The target is a Panagrolaimus protein containing the DB domain of unknown function, and the sequence shown may be just one domain of it.

Target: MNSKDQQPESSPPPNSTIIKIGTNKPNEYYTDEDFVDAMNYASNKFQVCCNRTYVSEVCLNSVCRYGLDVDYMRSALVTKCDMENILQFEGFILCSKQNMDNYNCCRSFGISHECCFEYMSKHVRNEPIRNPDKFFSQCLDVLKAISYCPILHF

Starting minibinder: MSKSQLKEMIRQMLQIAESVSGDSEDSEEVKILKELKDLLEKIDNEEDKRKAKRLLSQLFKFIREKRR

Folding the sequences together gives this model.
Amino acid sequence: MNSKDQQPESSPPPNSTIIKIGTNKPNEYYTDEDFVDAMNYASNKFQVCCNRTYVSEVCLNSVCRYGLDVDYMRSALVTKCDMENILQFEGFILCSKQNMDNYNCCRSFGISHECCFEYMSKHVRNEPIRNPDKFFSQCLDVLKAISYCPILHF
Amino acid sequence: MSKSQLKEMIRQMLQIAESVSGDSEDSEEVKILKELKDLLEKIDNEEDKRKAKRLLSQLFKFIREKRR
Repeated sequence: MNSKDQQPESSPPPNSTIIKIGTNKPNEYYTDEDFVDAMNYASNKFQVCCNRTYVSEVCLNSVCRYGLDVDYMRSALVTKCDMENILQFEGFILCSKQNMDNYNCCRSFGISHECCFEYMSKHVRNEPIRNPDKFFSQCLDVLKAISYCPILHF
Repeated sequence: MSKSQLKEMIRQMLQIAESVSGDSEDSEEVKILKELKDLLEKIDNEEDKRKAKRLLSQLFKFIREKRR
């Protein structure tokens, strides 16, 4: 198989880049860890994005990662994040989507069309993410999709 | 990664996979789904965690291939 580019045992020194060279996947050398590697890679991008917005450092360290337990995320969004601040809420939602469409994956969790369209689609409307009250009162189950759907693009 | 976090990942990825692949009967995918479901209730030690991560990676590959 061509996935054996013969580099797993010759891991380079810490400051070298082990990034895809002629492959499209950074985790080609660790097939048994592909999911975890994609999750960690995507989570790093999520966190970097949150750091560029108004999401506070305490908040971003707690919720701007994928693969989190939904109950933990729900609690952290209330206790460690100021989601009444529309700019922090907007930053969190936009960064979680990674400028990608997560609608169909969101629907696979049985989440309503309205919630998936509002918070998980690559809809170009600028306003859907300025409604934190709707999110927390009607669409909180979207947290399942936020935690797992964007990983699929990496 | 804690055992409970890994179980939650398995549950969520299984849900995505079953929804997305409802019509596809790839025998390898079906075996992976069954093994993950069985493992979900029995994860106990570090070897179980490694097996779960391996199966998750295989399922992840199948899901991504279907979305191409």

All structures and binding outcomes here are computed predictions, and none has been measured.

What does S19T, in the binder's first helix, do?

Result: The mutant ranks about level with the start and is not kept. Serine already rests against target S108, and threonine adds a hydrogen bond to that residue's backbone. Binder Q15 meanwhile loses its bond to the backbone of target F109, so gain and loss may cancel.

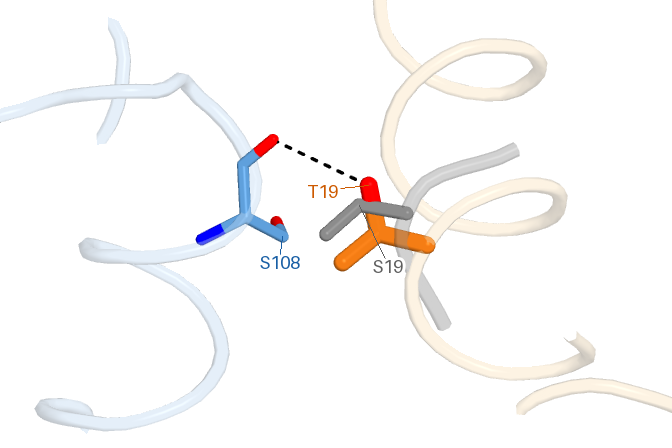
S19T beside target S108, with the old side chain in gray, the new one in orange and the target in blue. Each close-up shows one of several predicted models, with close polar atoms joined by dashes; the description keeps to bonds found in a majority of the models.

What happens with F60W, in the binder's third helix?

Result: Predicted binding is stronger, and this becomes the running best. Phenylalanine lies against target D34, F35, A38, I151 and L152. Tryptophan stays in this largely nonpolar site, reaches target F154 and hydrogen-bonds to the backbone of I151. Its larger ring, with an NH that phenylalanine lacks, probably suits a site offering both greasy surface and backbone partners. Elsewhere, binder R64 meets target L152, while binder M9 leaves target G67.

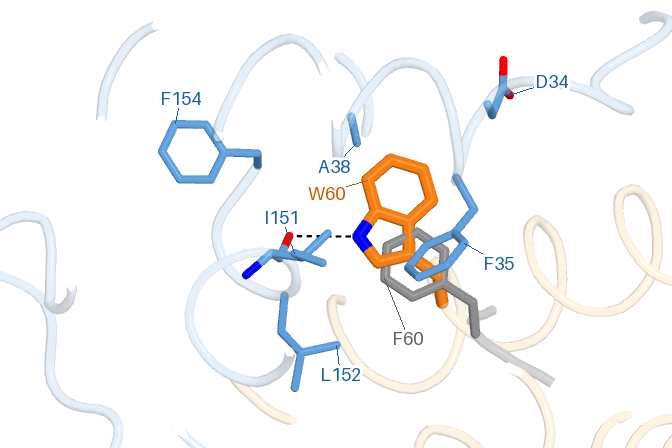
F60W among target D34, F35, A38, I151, L152 and F154.

How does S57Q + R67Y, also in the third helix, fare?

Result: The pair ranks lower and is dropped. Binder S57 hydrogen-bonds to the backbone of target D32, D34 and F35, and the longer glutamine misses D32. Tyrosine at 67 extends arginine's contact with target L152 to N104 and C105, and binder R64 bonds to the backbone of target F154. However, binder W60 loses L152 and binder R54 loses D32. These losses may outweigh the gains, though neither mutation can be singled out.

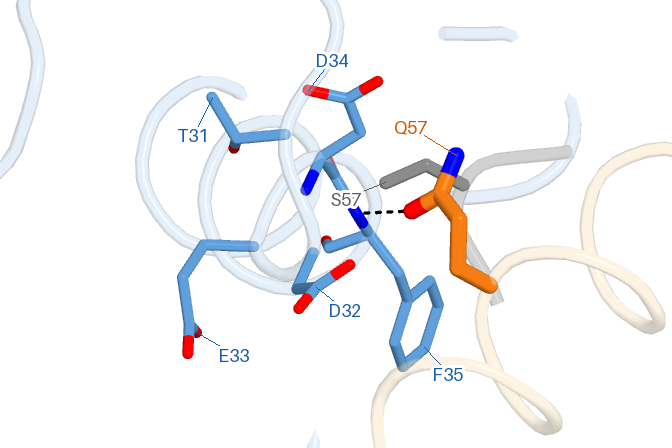
S57Q next to target residues T31 through F35.

What about R50K + K53Y, earlier in that helix?

Result: Computed binding falls sharply, and the running best stands. Binder R50 only grazes target D32, whereas binder K53 forms a salt bridge with target E33. The mutant cannot be placed reliably on the target. Lysine preserves the charge at 50 but tyrosine removes it at 53, making the lost salt bridge a plausible, unproven cause.

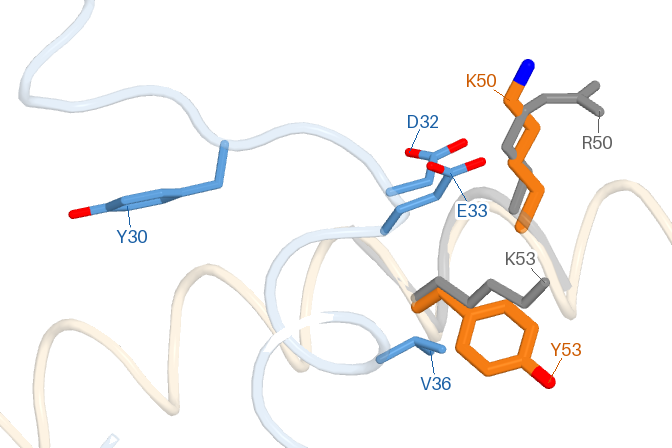
R50K and K53Y near target Y30, D32, E33 and V36.

How does the first helix respond to M9A?

Result: The calculation favors this mutant, which becomes the running best. Methionine touches target M39 and Y148. Alanine keeps the Y148 contact and adds a backbone hydrogen bond to it, while binder M1 takes over the contact with M39. A small side chain may let the helix settle more comfortably against Y148.

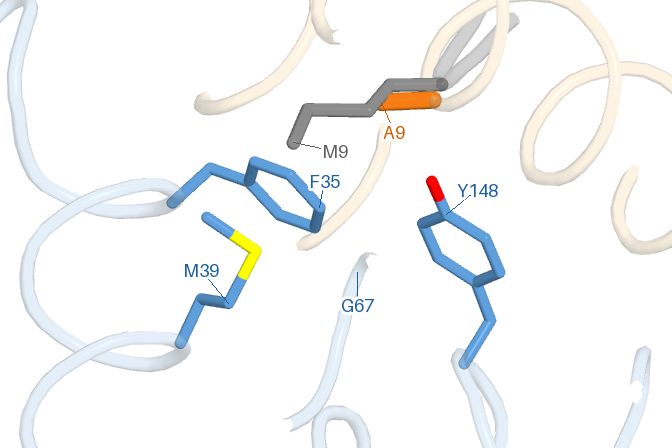
M9A with target F35, M39, G67 and Y148.

What is the effect of S57N, in the third helix?

Result: The mutant is far inferior by the score and is set aside. Asparagine keeps serine's hydrogen bond to the backbone of target F35 but trades those to D32 and D34 for a bond to T31. Binder A9 loses its bond to target Y148, and binder K53 leaves target V36. New contacts from binder M13 to Y148, and from binder I16 and R67 to target L152, do not make up the difference. With the binder seated this way, compact serine seems to match the target's backbone better.

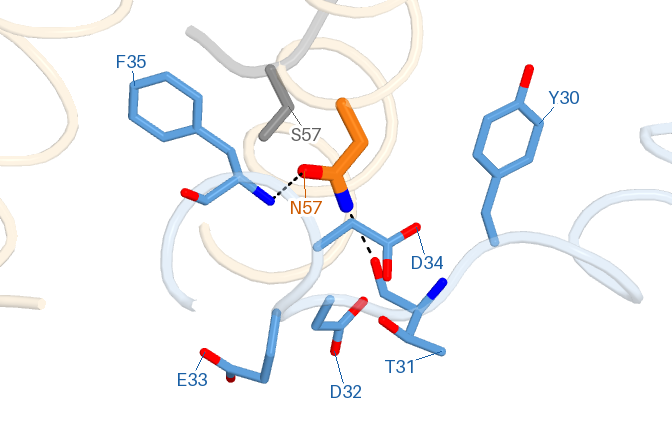
S57N beside target residues Y30 through F35.

Where does Q12F, in the first helix, leave the design?

Result: Predicted binding is weaker, so the running best is unchanged. Glutamine touches target F109 and Y148, and phenylalanine also reaches C105, C149 and L152, a nonpolar patch well suited to a ring. Binder A9, Q15 and R67 gain contacts too. Yet binder M13 loses target F35, and binder R64 loses both its packing and its backbone hydrogen bond with L152. The ring may fit locally while unsettling the surrounding interface.

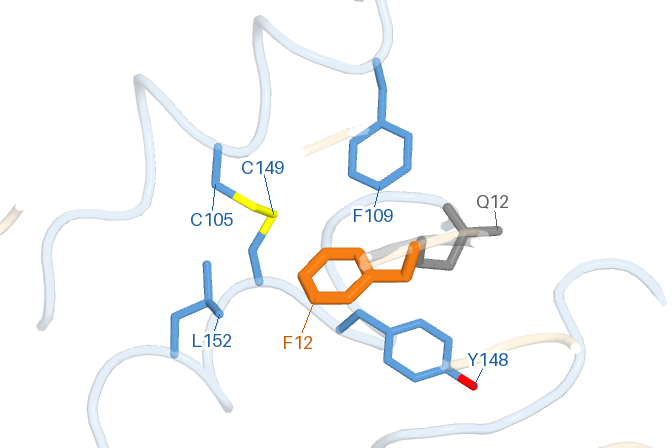
Q12F with target C105, F109, Y148, C149 and L152, the old binder overlaid on the new pose.

What follows from L56D, in the third helix?

Result: The calculation strongly disfavors it, and leucine stays. Binder L56 lies against the ring of target F35, and with aspartate no dependable binding position emerges. A short, charged side chain is a poor partner for that ring, and the acidic target residues nearby probably repel it.

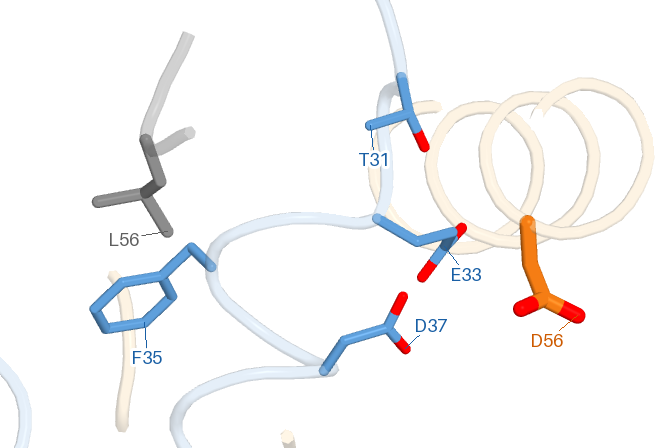
L56D near target T31, E33, F35 and D37, the mutant overlaid on the earlier design's pose.

How does the combination Q12F + M13L + V20I + S57N perform?

Result: Computed binding goes up, and all four mutations enter the running best. The binder shifts on the target. Its F12 again covers target C105, F109, Y148, C149 and L152, but now L13 holds the contact with target F35 that methionine lost with Q12F alone. Binder N57 touches target D34 and retains only the backbone bond to F35, while position 20 has no lasting contact before or after. Binder A9 trades its bond to Y148 for packing against F35, and binder Q15 gains hydrogen bonds to target S108. Binder E8 also moves away from the like-charged target D69.

Q12F and S57N each rank lower alone, so their value depends on their surroundings. The shifted pose may accommodate them, but no single mutation can take the credit.

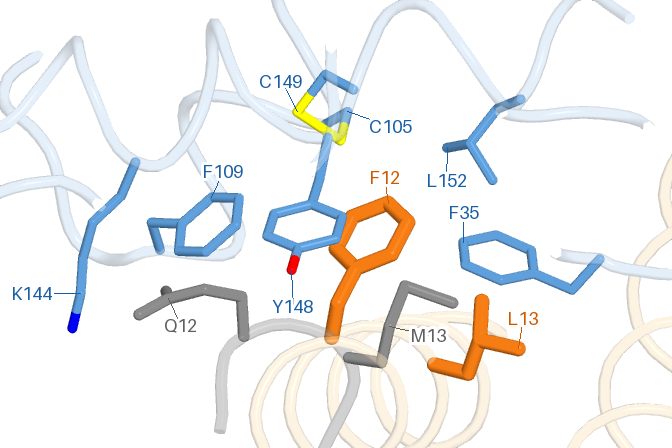
Q12F and M13L with target F35, C105, F109, Y148, C149 and L152.

What does R64K, in the third helix, bring?

Result: Predicted binding is essentially unchanged, and the mutant is not adopted. Arginine now hydrogen-bonds to the backbone of target D32. Lysine does the same, adding packing and a salt bridge with D32 and a bond to the backbone of target F154. These extras bring no clear benefit, suggesting that either long, positive side chain serves here.

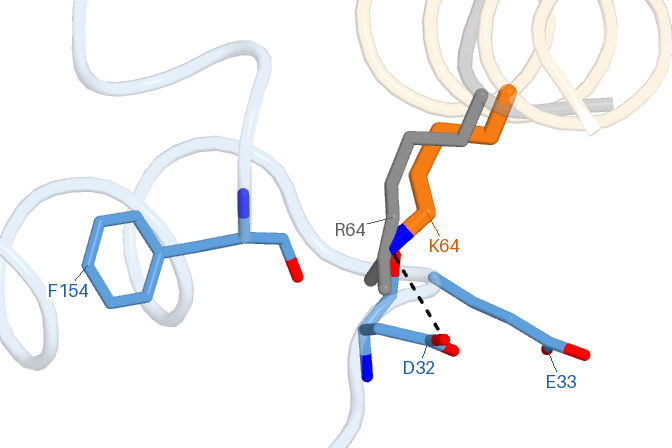
R64K with target D32, E33 and F154.

What happens when the binder takes W60E?

Result: It ranks far lower, so tryptophan remains. In the running best, W60 spans target E33, D34, F35, A38, I151 and L152. With glutamate, the prediction finds no convincing placement. The mutation removes a broad ring and brings negative charge toward an acidic loop, and both probably hurt.

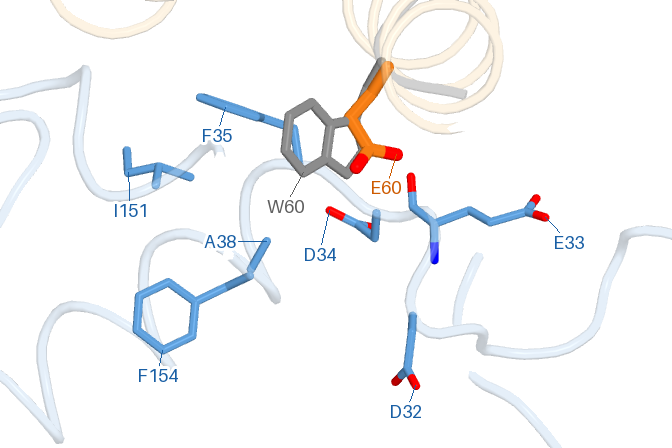
W60E with target D32 through F35, A38, I151 and F154, the mutant overlaid on the earlier design's pose.

How does Q15N + L56A, with a mutation in each contacting helix, compare?

Result: Predicted binding is much weaker, and neither mutation is kept. Asparagine at 15 reproduces glutamine's hydrogen bonds to target S108 and its packing against S108 and F109. Alanine at 56, however, no longer reaches target F35. L56A is the likelier cause, in line with L56D, although it is not tested alone.

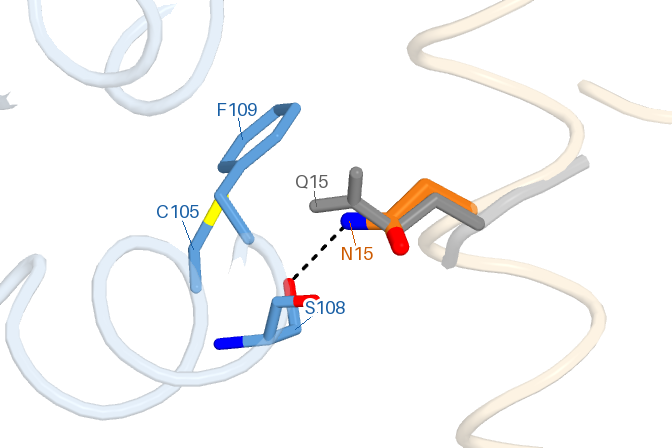
Q15N beside target C105, S108 and F109.

What comes of R54Q, in the third helix?

Result: Computed binding goes down, and arginine stays. Neither side chain holds a lasting contact with the target in this pose, so the contacts do not explain the drop. A longer-range benefit from the positive charge is possible.

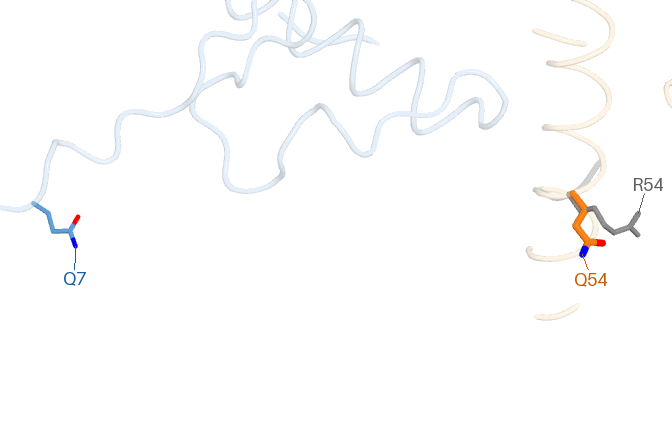
R54Q with target Q7.

How does A9L + L13Y + N57Q + R64L turn out?

Result: The mutant is heavily disfavored by the calculation and is discarded. In the running best, binder A9 and L13 touch target F35, N57 bonds to its backbone, and R64 bonds to the backbone of target D32. The mutant has no trustworthy pose. Larger side chains may crowd F35, and leucine at 64 cannot replace arginine's hydrogen bonding, but these effects cannot be separated.

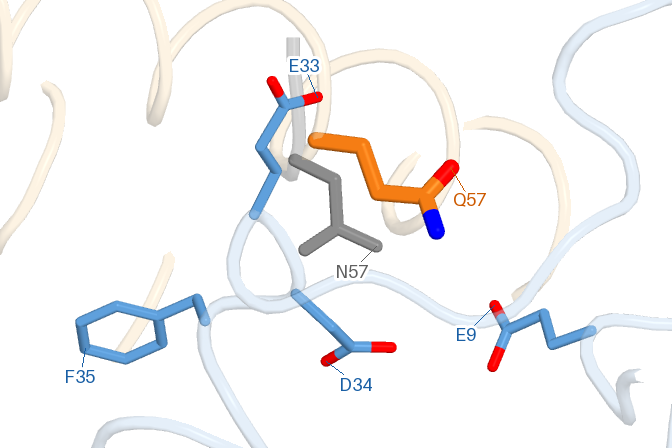
N57Q with target E9, E33, D34 and F35, the mutant overlaid on the earlier design's pose.

What does K61G + R64V do in the third helix?

Result: By the score it is greatly inferior, and the running best holds. Binder K61 rests against target E33 and binder R64 bonds to the backbone of target D32, while neither replacement keeps a stable contact. The binder moves, and its W60 loses E33. Removing positive side chains beside this acidic loop probably costs attraction, and glycine and valine may also weaken the helix.

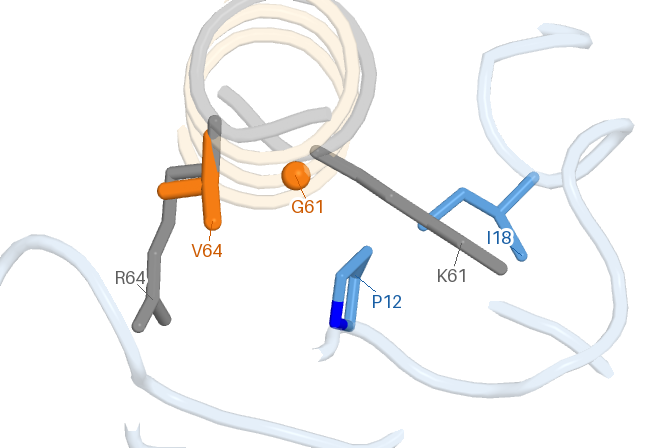
K61G and R64V with target P12 and I18, the old binder overlaid on the new pose.

What does the binder's R50K do by itself?

Result: The ranking is about the same, and arginine is retained. Neither residue steadily engages the target, and the charge is conserved. This points toward K53Y as the cause of the earlier R50K + K53Y drop, although the binder has changed since then.

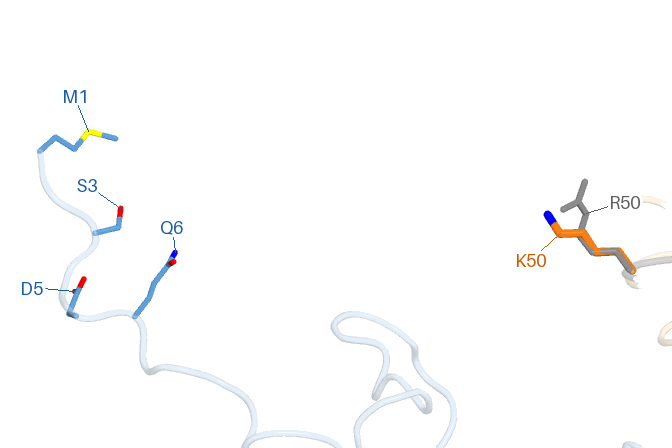
R50K with target M1, S3, D5 and Q6.

How does S19P + R64K, pairing the first and third helices, fare?

Result: It ranks higher and becomes the running best. Binder S19 only brushes target S108, and proline makes no lasting contact. Lysine at 64 keeps arginine's bond to the backbone of target D32. Since R64K alone makes no real difference to the same design, the gain seems to require S19P, alone or together with lysine. The contacts do not explain it, though proline could alter the shape of the first helix.

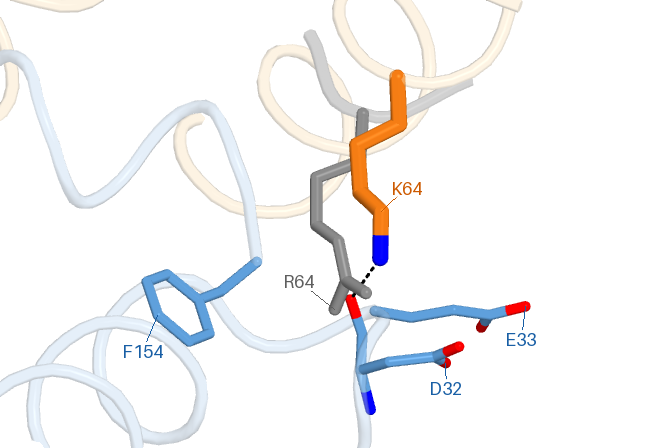
R64K near target D32, E33 and F154.

This mutant is the best overall, ranking far above the start with a confidently predicted interface. It carries M9A + Q12F + M13L + S19P + V20I + S57N + F60W + R64K.

Final minibinder: MSKSQLKEAIRFLLQIAEPISGDSEDSEEVKILKELKDLLEKIDNEEDKRKAKRLLNQLWKFIKEKRR

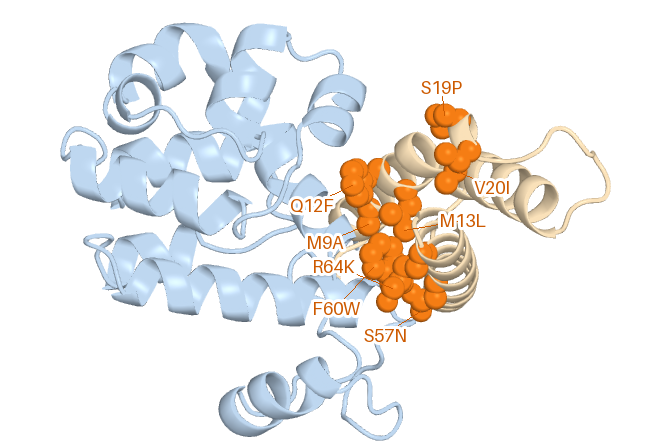
The final complex, with the target in pale blue, the binder in pale orange and the side chains that differ from the start as orange spheres.

What does this target want from a binder?

The predictions favor nonpolar coverage of target F35 and the patch formed by C105, F109, Y148, C149 and L152. Tryptophan at binder position 60 bridges F35 and L152, and leucine at 56 covers F35. On the first helix, small A9 and aliphatic L13 also meet F35, while I16 meets L152. Phenylalanine at 12 fills the patch, but is favored only in combination with M13L, V20I and S57N.

Around that core, the predictions favor polar partners: an amide at binder 15 for target S108, and serine or asparagine at 57, depending on the pose, for the backbone around F35. Near the target's acidic D32 to D34 loop, they favor keeping binder K53, R54 and K61, with arginine or lysine at 64. Proline at 19 is favored alongside K64, for unclear reasons.

They disfavor acidic residues at binder 56 and 60, and combinations that shrink L56, add bulk at several positions around F35 or strip positive charge from the third helix. Extra contacts alone do not ensure stronger predicted binding, especially when existing ones are lost.